Nanobody mutations against thiamine-phosphate synthase

A histidine sits in a loop near the N-terminus of our target, thiamine-phosphate synthase from Eubacteriales, offering a ring that can both pack against a partner and hydrogen bond with it. The binder is a 115-residue nanobody. Every structure and outcome below is computed, so read them as plausible predictions that nobody has checked at the bench.

Target sequence: MNLLKRDHDILYLIASLEAGEDRINEALKAGVDVIQLREKGISSAEYLKRARLIRRMASLYDVTFIINDRVDIAVLSDADGVHLGRSDLPVSEARKLMGEHRLIGATARTPKEAQKAQADGADYIGSGAWFSTRTKSDAVFLSRETYGKIRRSLVIPSLAVGGITAENCREPIAMGADGVAVSAGLLGESDIQNAVLLFRANMQQ

Starting nanobody: QVQLQESGGGLVQAGGSLRLSCAVSGIPPGLYRAYWYRQAPGKQRELVAIINVLGYTLYADSAKGRFTISRDNTKNTVYLQMDNLKPEDTAVYYCNAARGLTSYWGQGTQVTVSS

Predicted structure:
Amino acid sequence: MNLLKRDHDILYLIASLEAGEDRINEALKAGVDVIQLREKGISSAEYLKRARLIRRMASLYDVTFIINDRVDIAVLSDADGVHLGRSDLPVSEARKLMGEHRLIGATARTPKEAQKAQADGADYIGSGAWFSTRTKSDAVFLSRETYGKIRRSLVIPSLAVGGITAENCREPIAMGADGVAVSAGLLGESDIQNAVLLFRANMQQ
Amino acid sequence: QVQLQESGGGLVQAGGSLRLSCAVSGIPPGLYRAYWYRQAPGKQRELVAIINVLGYTLYADSAKGRFTISRDNTKNTVYLQMDNLKPEDTAVYYCNAARGLTSYWGQGTQVTVSS
Repeated sequence: MNLLKRDHDILYLIASLEAGEDRINEALKAGVDVIQLREKGISSAEYLKRARLIRRMASLYDVTFIINDRVDIAVLSDADGVHLGRSDLPVSEARKLMGEHRLIGATARTPKEAQKAQADGADYIGSGAWFSTRTKSDAVFLSRETYGKIRRSLVIPSLAVGGITAENCREPIAMGADGVAVSAGLLGESDIQNAVLLFRANMQQ
Repeated sequence: QVQLQESGGGLVQAGGSLRLSCAVSGIPPGLYRAYWYRQAPGKQRELVAIINVLGYTLYADSAKGRFTISRDNTKNTVYLQMDNLKPEDTAVYYCNAARGLTSYWGQGTQVTVSS
């Protein structure tokens, strides 16, 4: 029997340089597919400086590089794309600045939001929160039923986000997610390379 | 179009060795991360080894010290050298090549280790 798997199991790292350059390097070396640089509470100049460092690190390992929120930083740092939250620029406006070849990811918590972002030209959707996390105040969890509706409405990749660890990542994959977006669940581990191995092992169906 | 074809599986006695090959076409050599996974009957697929675009390798605990992942960029082929094989290594072995948001799977090759 020919068991060709068509969907990509994406391991997507969300990081601040506050996690440590060496720890980020270990994750990139170990084979995460994507790194999103997510910085809050810093100046635009500092964000750009950090973005250019991550650009160089990601290029060394041929890892896709995404900037959170800031379309201007994404363009200026030569990122591969930008990820837009629900209060950031609309996908259609960001596309005007990003051009046709850079990636735009979007957060969606309902099927309507997901379909609109897809119709407006998003390349992937992130949906959460799946599980509780200590890294942000998250009062709203995404129900499994709502995620099922979101997933069925999409032809572009769907990423599960929010509280994902190596121990729980199989659930969203089993429900049809094309990958997981992780931060503390990977960068909070003492052995980064082993953590990547565990994510890879546990996401496979 | 991208294609991955595994070969080199078969029946081997415990303690023996096999070398699996994954011939890759449609992606230039050195522009993808490569993985070996395996799946035994009734078990979930598990990671065996990773090799990144610079040739750094990482192994699951079950493979450390016995298996070696490598690549030959002139042949665009990824290998898994498996030594000191045990019956619990019996599985279908799959290669996977990944770049960006996309990856590709081979069809798998059966490895059977008899006691």

Numbering runs sequentially along each chain, with no antibody scheme. Each round mutates the baseline, meaning the best design so far. That is initially the starting nanobody, which the model cannot place on the target with confidence.

1. Predicted binding affinity following L101P turns out lower. Proline stiffens the CDR3 backbone and removes a leucine's reach, but neither version docks reliably, so contacts can't tell us whether that is the cause. The baseline stays.

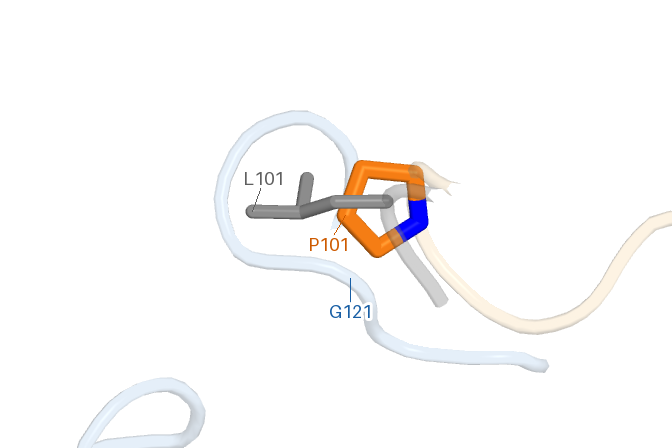
L101P near target G121, with the old binder laid onto the new pose; close-ups show the old side chain in gray, the new one in orange and target residues in blue. Only one of the repeated predictions is pictured each time, with dashes for its possible hydrogen bonds; some don't hold up in repeat predictions, and the text doesn't count them.

2. So here's the deal with the G55D+L101I variant: it is predicted to bind about the same. D55 in CDR2 finds no consistent partner, while I101 in CDR3 rests against target I10, a hydrophobic strand residue. That contact comes with no overall gain, and neither mutation is kept.

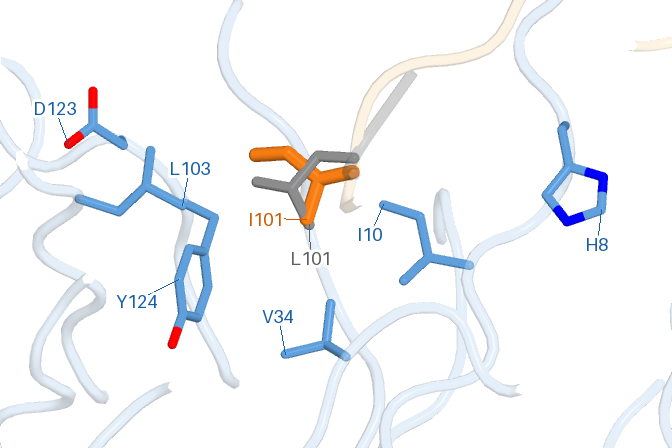
L101I with target H8, I10, V34, L103 and Y124.

3. Per the model, L58Y probably lowers affinity. This CDR2 position gets a larger, more polar ring, but the nanobody's placement is uncertain before and after, leaving no contacts to explain the drop. L58 stays.

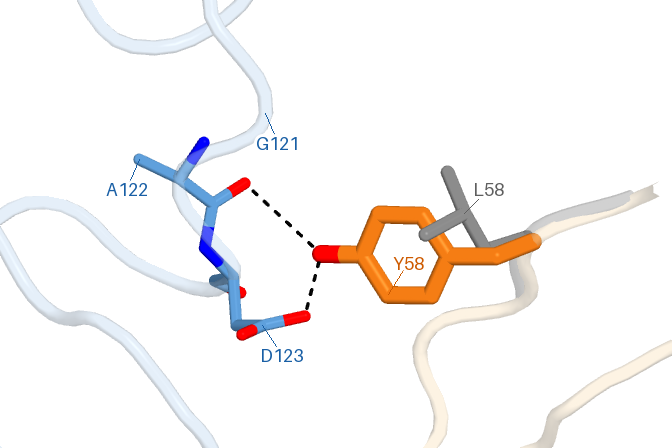
L58Y near target G121, A122 and D123, with the old binder laid onto the new pose.

4. Let's talk about R33K+Y56P. The pair is predicted to hurt binding. Lysine keeps the positive charge in CDR1, while proline removes an aromatic ring and constrains CDR2. With no trustworthy complex for either design, we can't divide the blame, and both mutations are dropped.

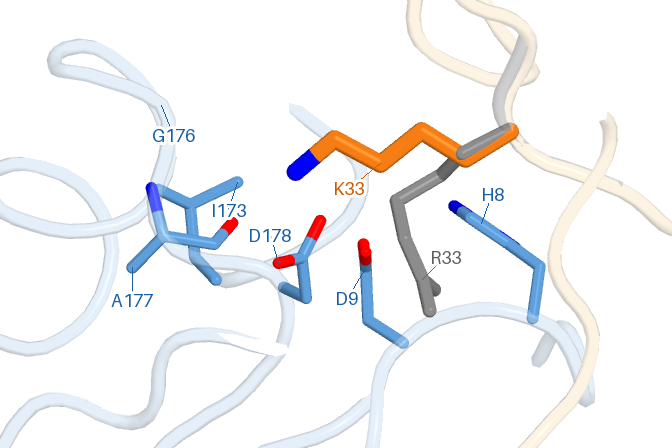
R33K near target H8, D9 and D178, with the old binder laid onto the new pose.

5. Predicted affinity following P28D turns out much higher. The nanobody now settles on the target, yet D28 itself makes no lasting contact. My inference is that replacing proline lets CDR1 take a shape that presents nearby residues, such as R33 and Y35, to the target. P28D joins the baseline.

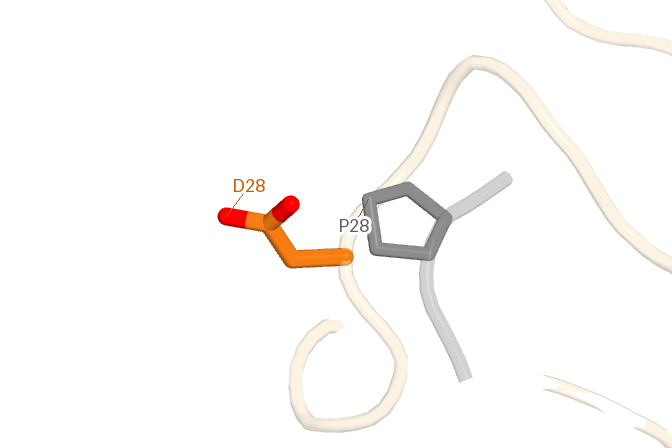
P28D, with no target residue close enough to draw.

6. Here's the deal with Y104D: the model expects far weaker binding. Y104 in CDR3 has no regular target partner, yet with aspartate there the docking becomes unreliable. Contacts don't explain this, though the ring may support the loop's shape. Y104 stays.

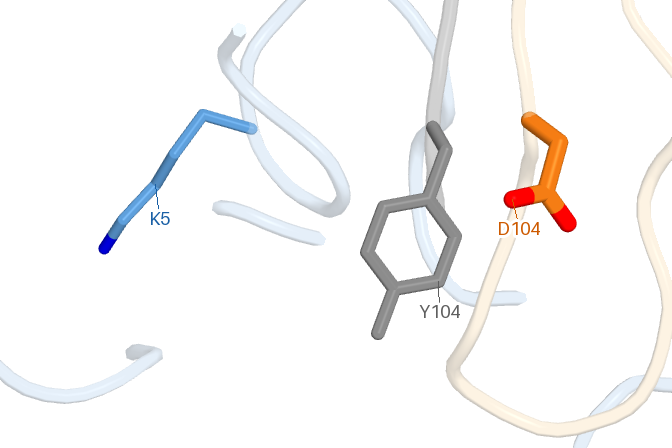
Y104D near target K5.

7. Per the model, R33G+R99L probably lowers affinity sharply. In the baseline, R33 forms a salt bridge with target D33, lies against target G31 and D33, and hydrogen bonds to the backbone of target G31 and D62. R99 in CDR3 forms a salt bridge with target D62. Glycine and leucine cannot pair with these acidic loop residues, which plausibly explains why the variant has no dependable placement, though each mutation's share is unknown. Both arginines stay.

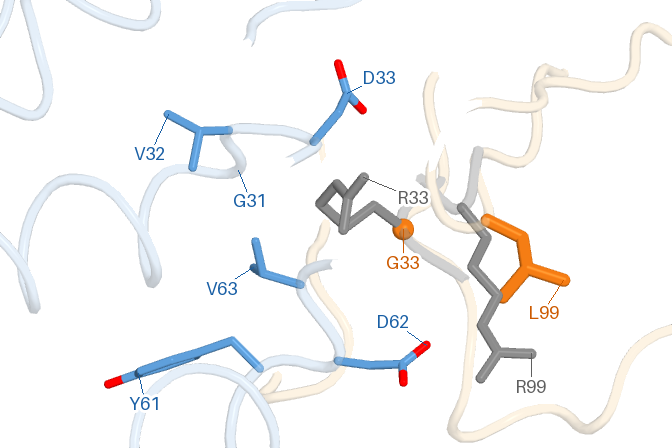
R33G+R99L near target G31, D33 and D62, with the variant laid onto the earlier pose.

8. Now for L31Y+R33K, which is predicted to hurt binding badly. L31 in CDR1 only grazes target D62, whereas R33 holds the network just described. Lysine has arginine's charge but lacks its flat, multi-donor guanidinium group, and tyrosine adds bulk close by. Either could be why the model no longer finds a convincing fit. Neither is kept.

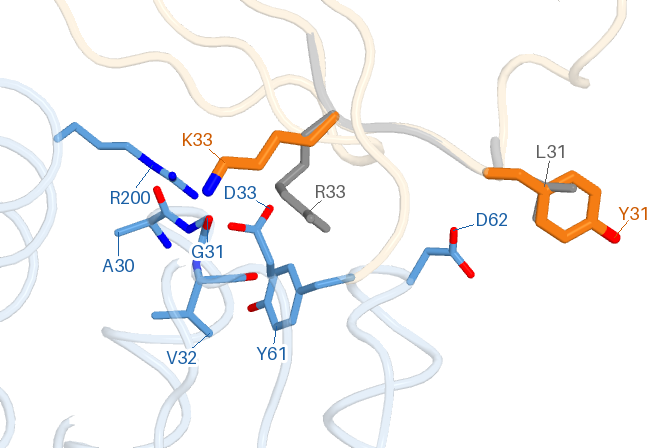
L31Y+R33K near target G31, D33, Y61 and D62, with the variant laid onto the earlier pose.

9. Computed affinity following Y56F turns out much lower. Y56 in CDR2 lies against target helix residues K29 and Q193 and hydrogen bonds to the latter. Phenylalanine removes only the hydroxyl, yet the placement becomes uncertain. The missing bond may matter in this version of the loop, but that is a tentative reading. The baseline is unchanged.

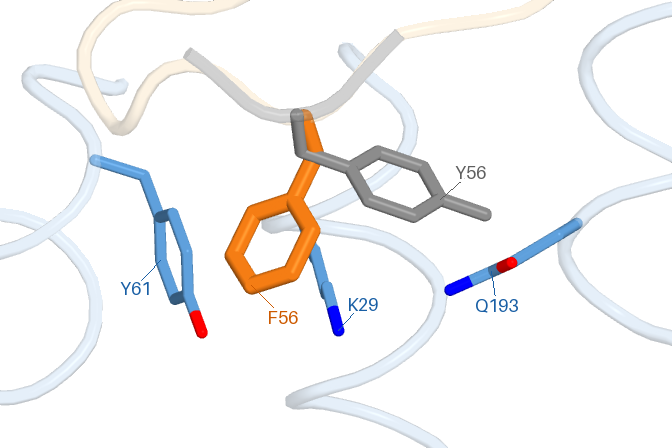
Y56F near target K29, Y61 and Q193, with the variant laid onto the earlier pose.

10. So here's the deal with Y35T: it is expected to bind far worse. Y35 sits against the target's N-terminal histidine, H8, and against target R200, to which it also hydrogen bonds. Threonine has a hydroxyl too, but is probably too short to span these residues, and the variant fails to dock convincingly. Y35 stays.

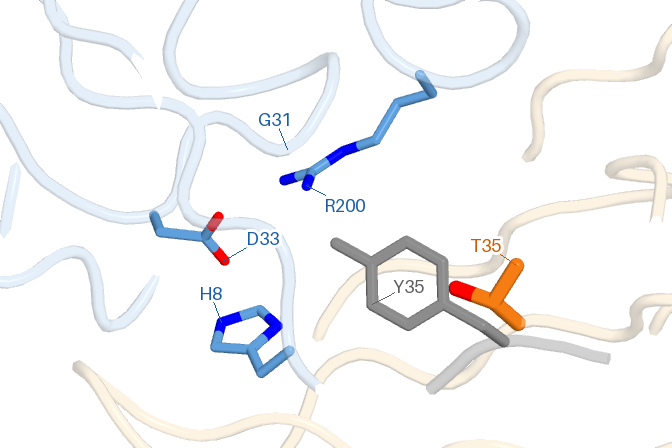
Y35T with target H8, G31, D33 and R200.

11. Per the model, L101I alone probably lowers affinity a great deal. L101 nestles against target I10, L103 and Y124, a hydrophobic patch on the strands, while the isoleucine variant has no reliable placement. Branching next to the backbone may suit the loop or the patch poorly. The neutral result in round 2 included G55D and was measured against a modelled baseline with no settled interface to lose. L101I is dropped.

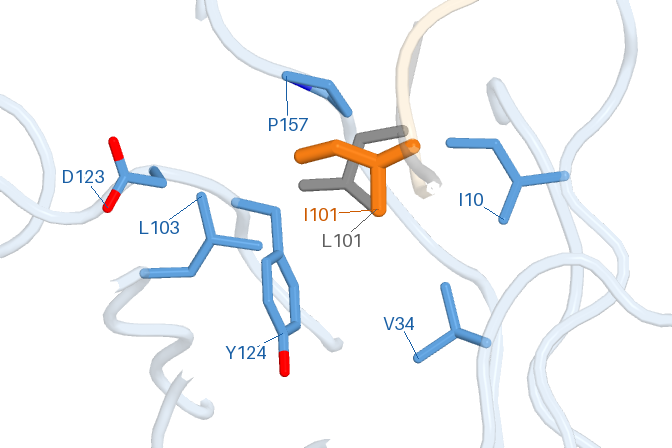
L101I with target I10, V34, L103, Y124 and P157.

12. Let's talk about N96S. It is predicted to hurt binding severely. N96, at the base of CDR3, hydrogen bonds to target H8. Serine is polar but shorter and may not reach the histidine, which would fit the model's loss of confidence in the complex. N96 stays.

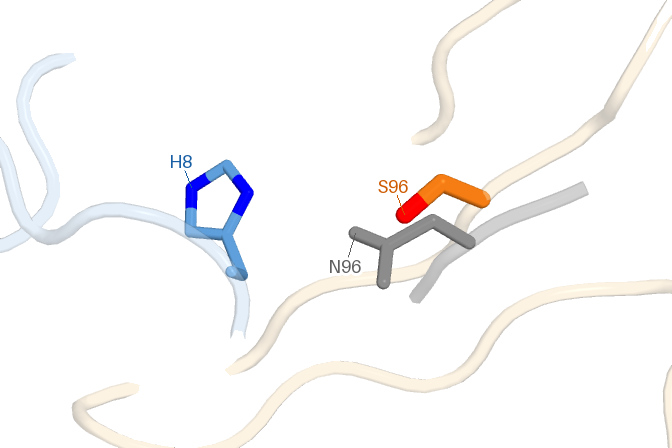
N96S with target H8.

13. Predicted affinity following L54V+Y56F turns out higher. In CDR2, L54 touches target L60 and Y61, while the smaller V54 touches only Y61. F56 still lies against target K29 and Q193, minus the hydrogen bond. Compared with round 9, adding L54V rescues Y56F, so that bond is not essential. Perhaps valine lets the loop seat differently, although the shorter contact list doesn't explain the gain and L54V is untested alone. Both mutations join the baseline.

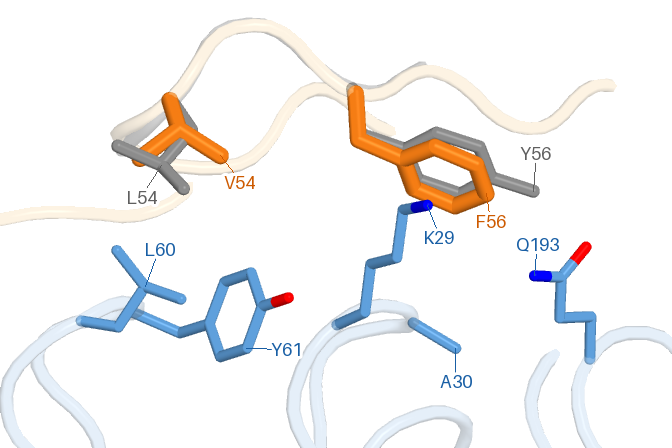
L54V+Y56F with target K29, A30, L60, Y61 and Q193.

14. Here's the deal with L31M: the model expects weaker binding. Leucine and methionine both just brush target D62, so the contacts offer no explanation. The more flexible methionine might support CDR1 less well. L31 stays.

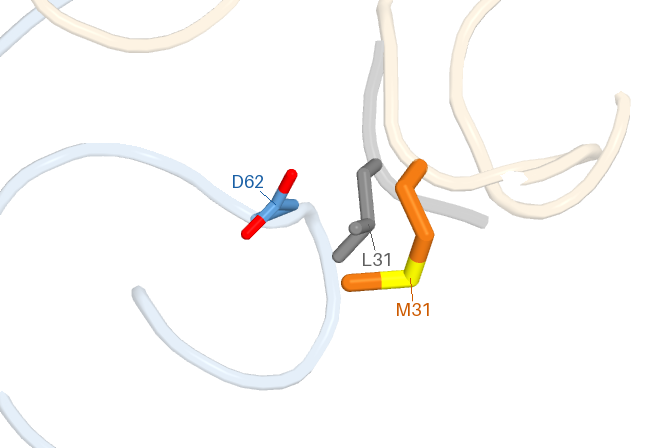
L31M with target D62.

15. Per the model, R33K alone probably lowers affinity. Lysine still touches target G31, but loses arginine's hydrogen bond to that backbone, along with the packing and salt bridge at target D33. Framework L47 picks up a contact with target R200, apparently too little to compensate. Positive charge alone seems insufficient here, so R33 stays.

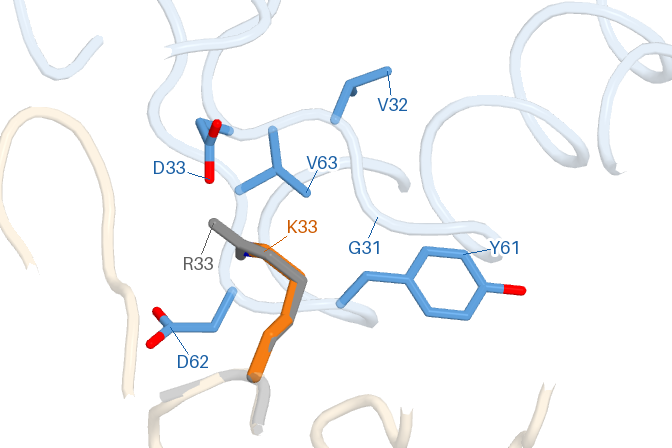
R33K with target G31, V32, D33, Y61 and D62.

16. Let's talk about L101F. It is predicted to help binding greatly. In this baseline, L101 touches only target I10 and Y124. F101 keeps both and also reaches target Y12, V34, L103 and P157, suggesting that a broad ring fills this hydrophobic pocket better than leucine, isoleucine or proline. Elsewhere, binder L47 gains contact with target R200, binder Y35 loses its hydrogen bonds to target R200 and the G31 backbone, and binder L58 leaves target L197. The fuller pocket seems to outweigh those losses, and L101F is kept.

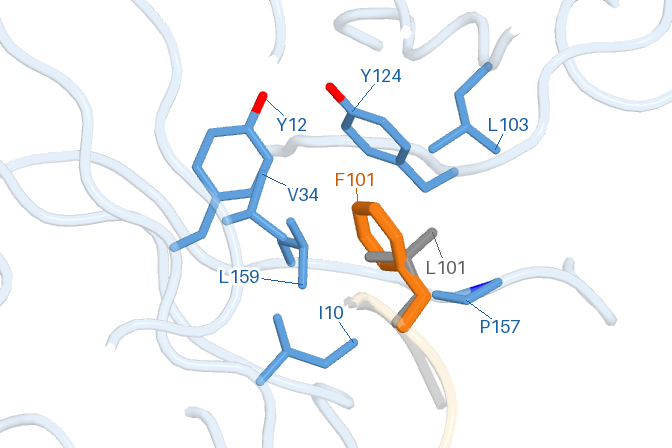
L101F with target I10, Y12, V34, L103, Y124 and P157.

The best design overall is P28D+L54V+Y56F+L101F. It has a confidently modelled interface and is predicted to bind far better than the start.

Final nanobody: QVQLQESGGGLVQAGGSLRLSCAVSGIDPGLYRAYWYRQAPGKQRELVAIINVVGFTLYADSAKGRFTISRDNTKNTVYLQMDNLKPEDTAVYYCNAARGFTSYWGQGTQVTVSS

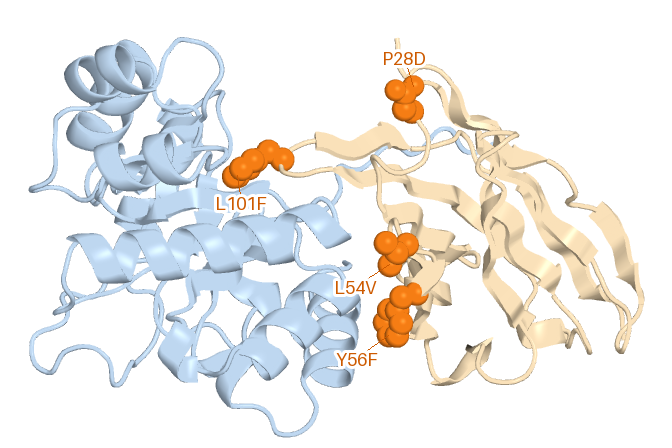
The final complex, with the target in pale blue, the binder in pale orange and side chains that differ from the start as orange spheres.

So what does this target want? The predictions favor an aromatic ring at binder position 101, filling the pocket around target I10, Y12, V34, L103, Y124 and P157. They favor arginine at binder 33 for target D33, with binder R99 pairing with target D62, though R99 is never mutated alone. Around target H8, they favor the reach of binder N96 and the ring of binder Y35, which also meets target R200.

In CDR2, the preferred combination is V54 against target Y61 with F56 against target K29 and Q193. The framework adds contacts that no round tests: binder L47 meets the target helix at L197, R200 and A201, while binder Q44, R45 and W105 hydrogen bond to target R170, Q204 and the R6 backbone, respectively.

Residues with little or no target contact count too, with the model preferring binder D28, L31 and Y104. It disfavors proline at binder 28, proline or isoleucine at 101, lysine at 33, the short polar replacements at 35 and 96, and F56 while L54 remains.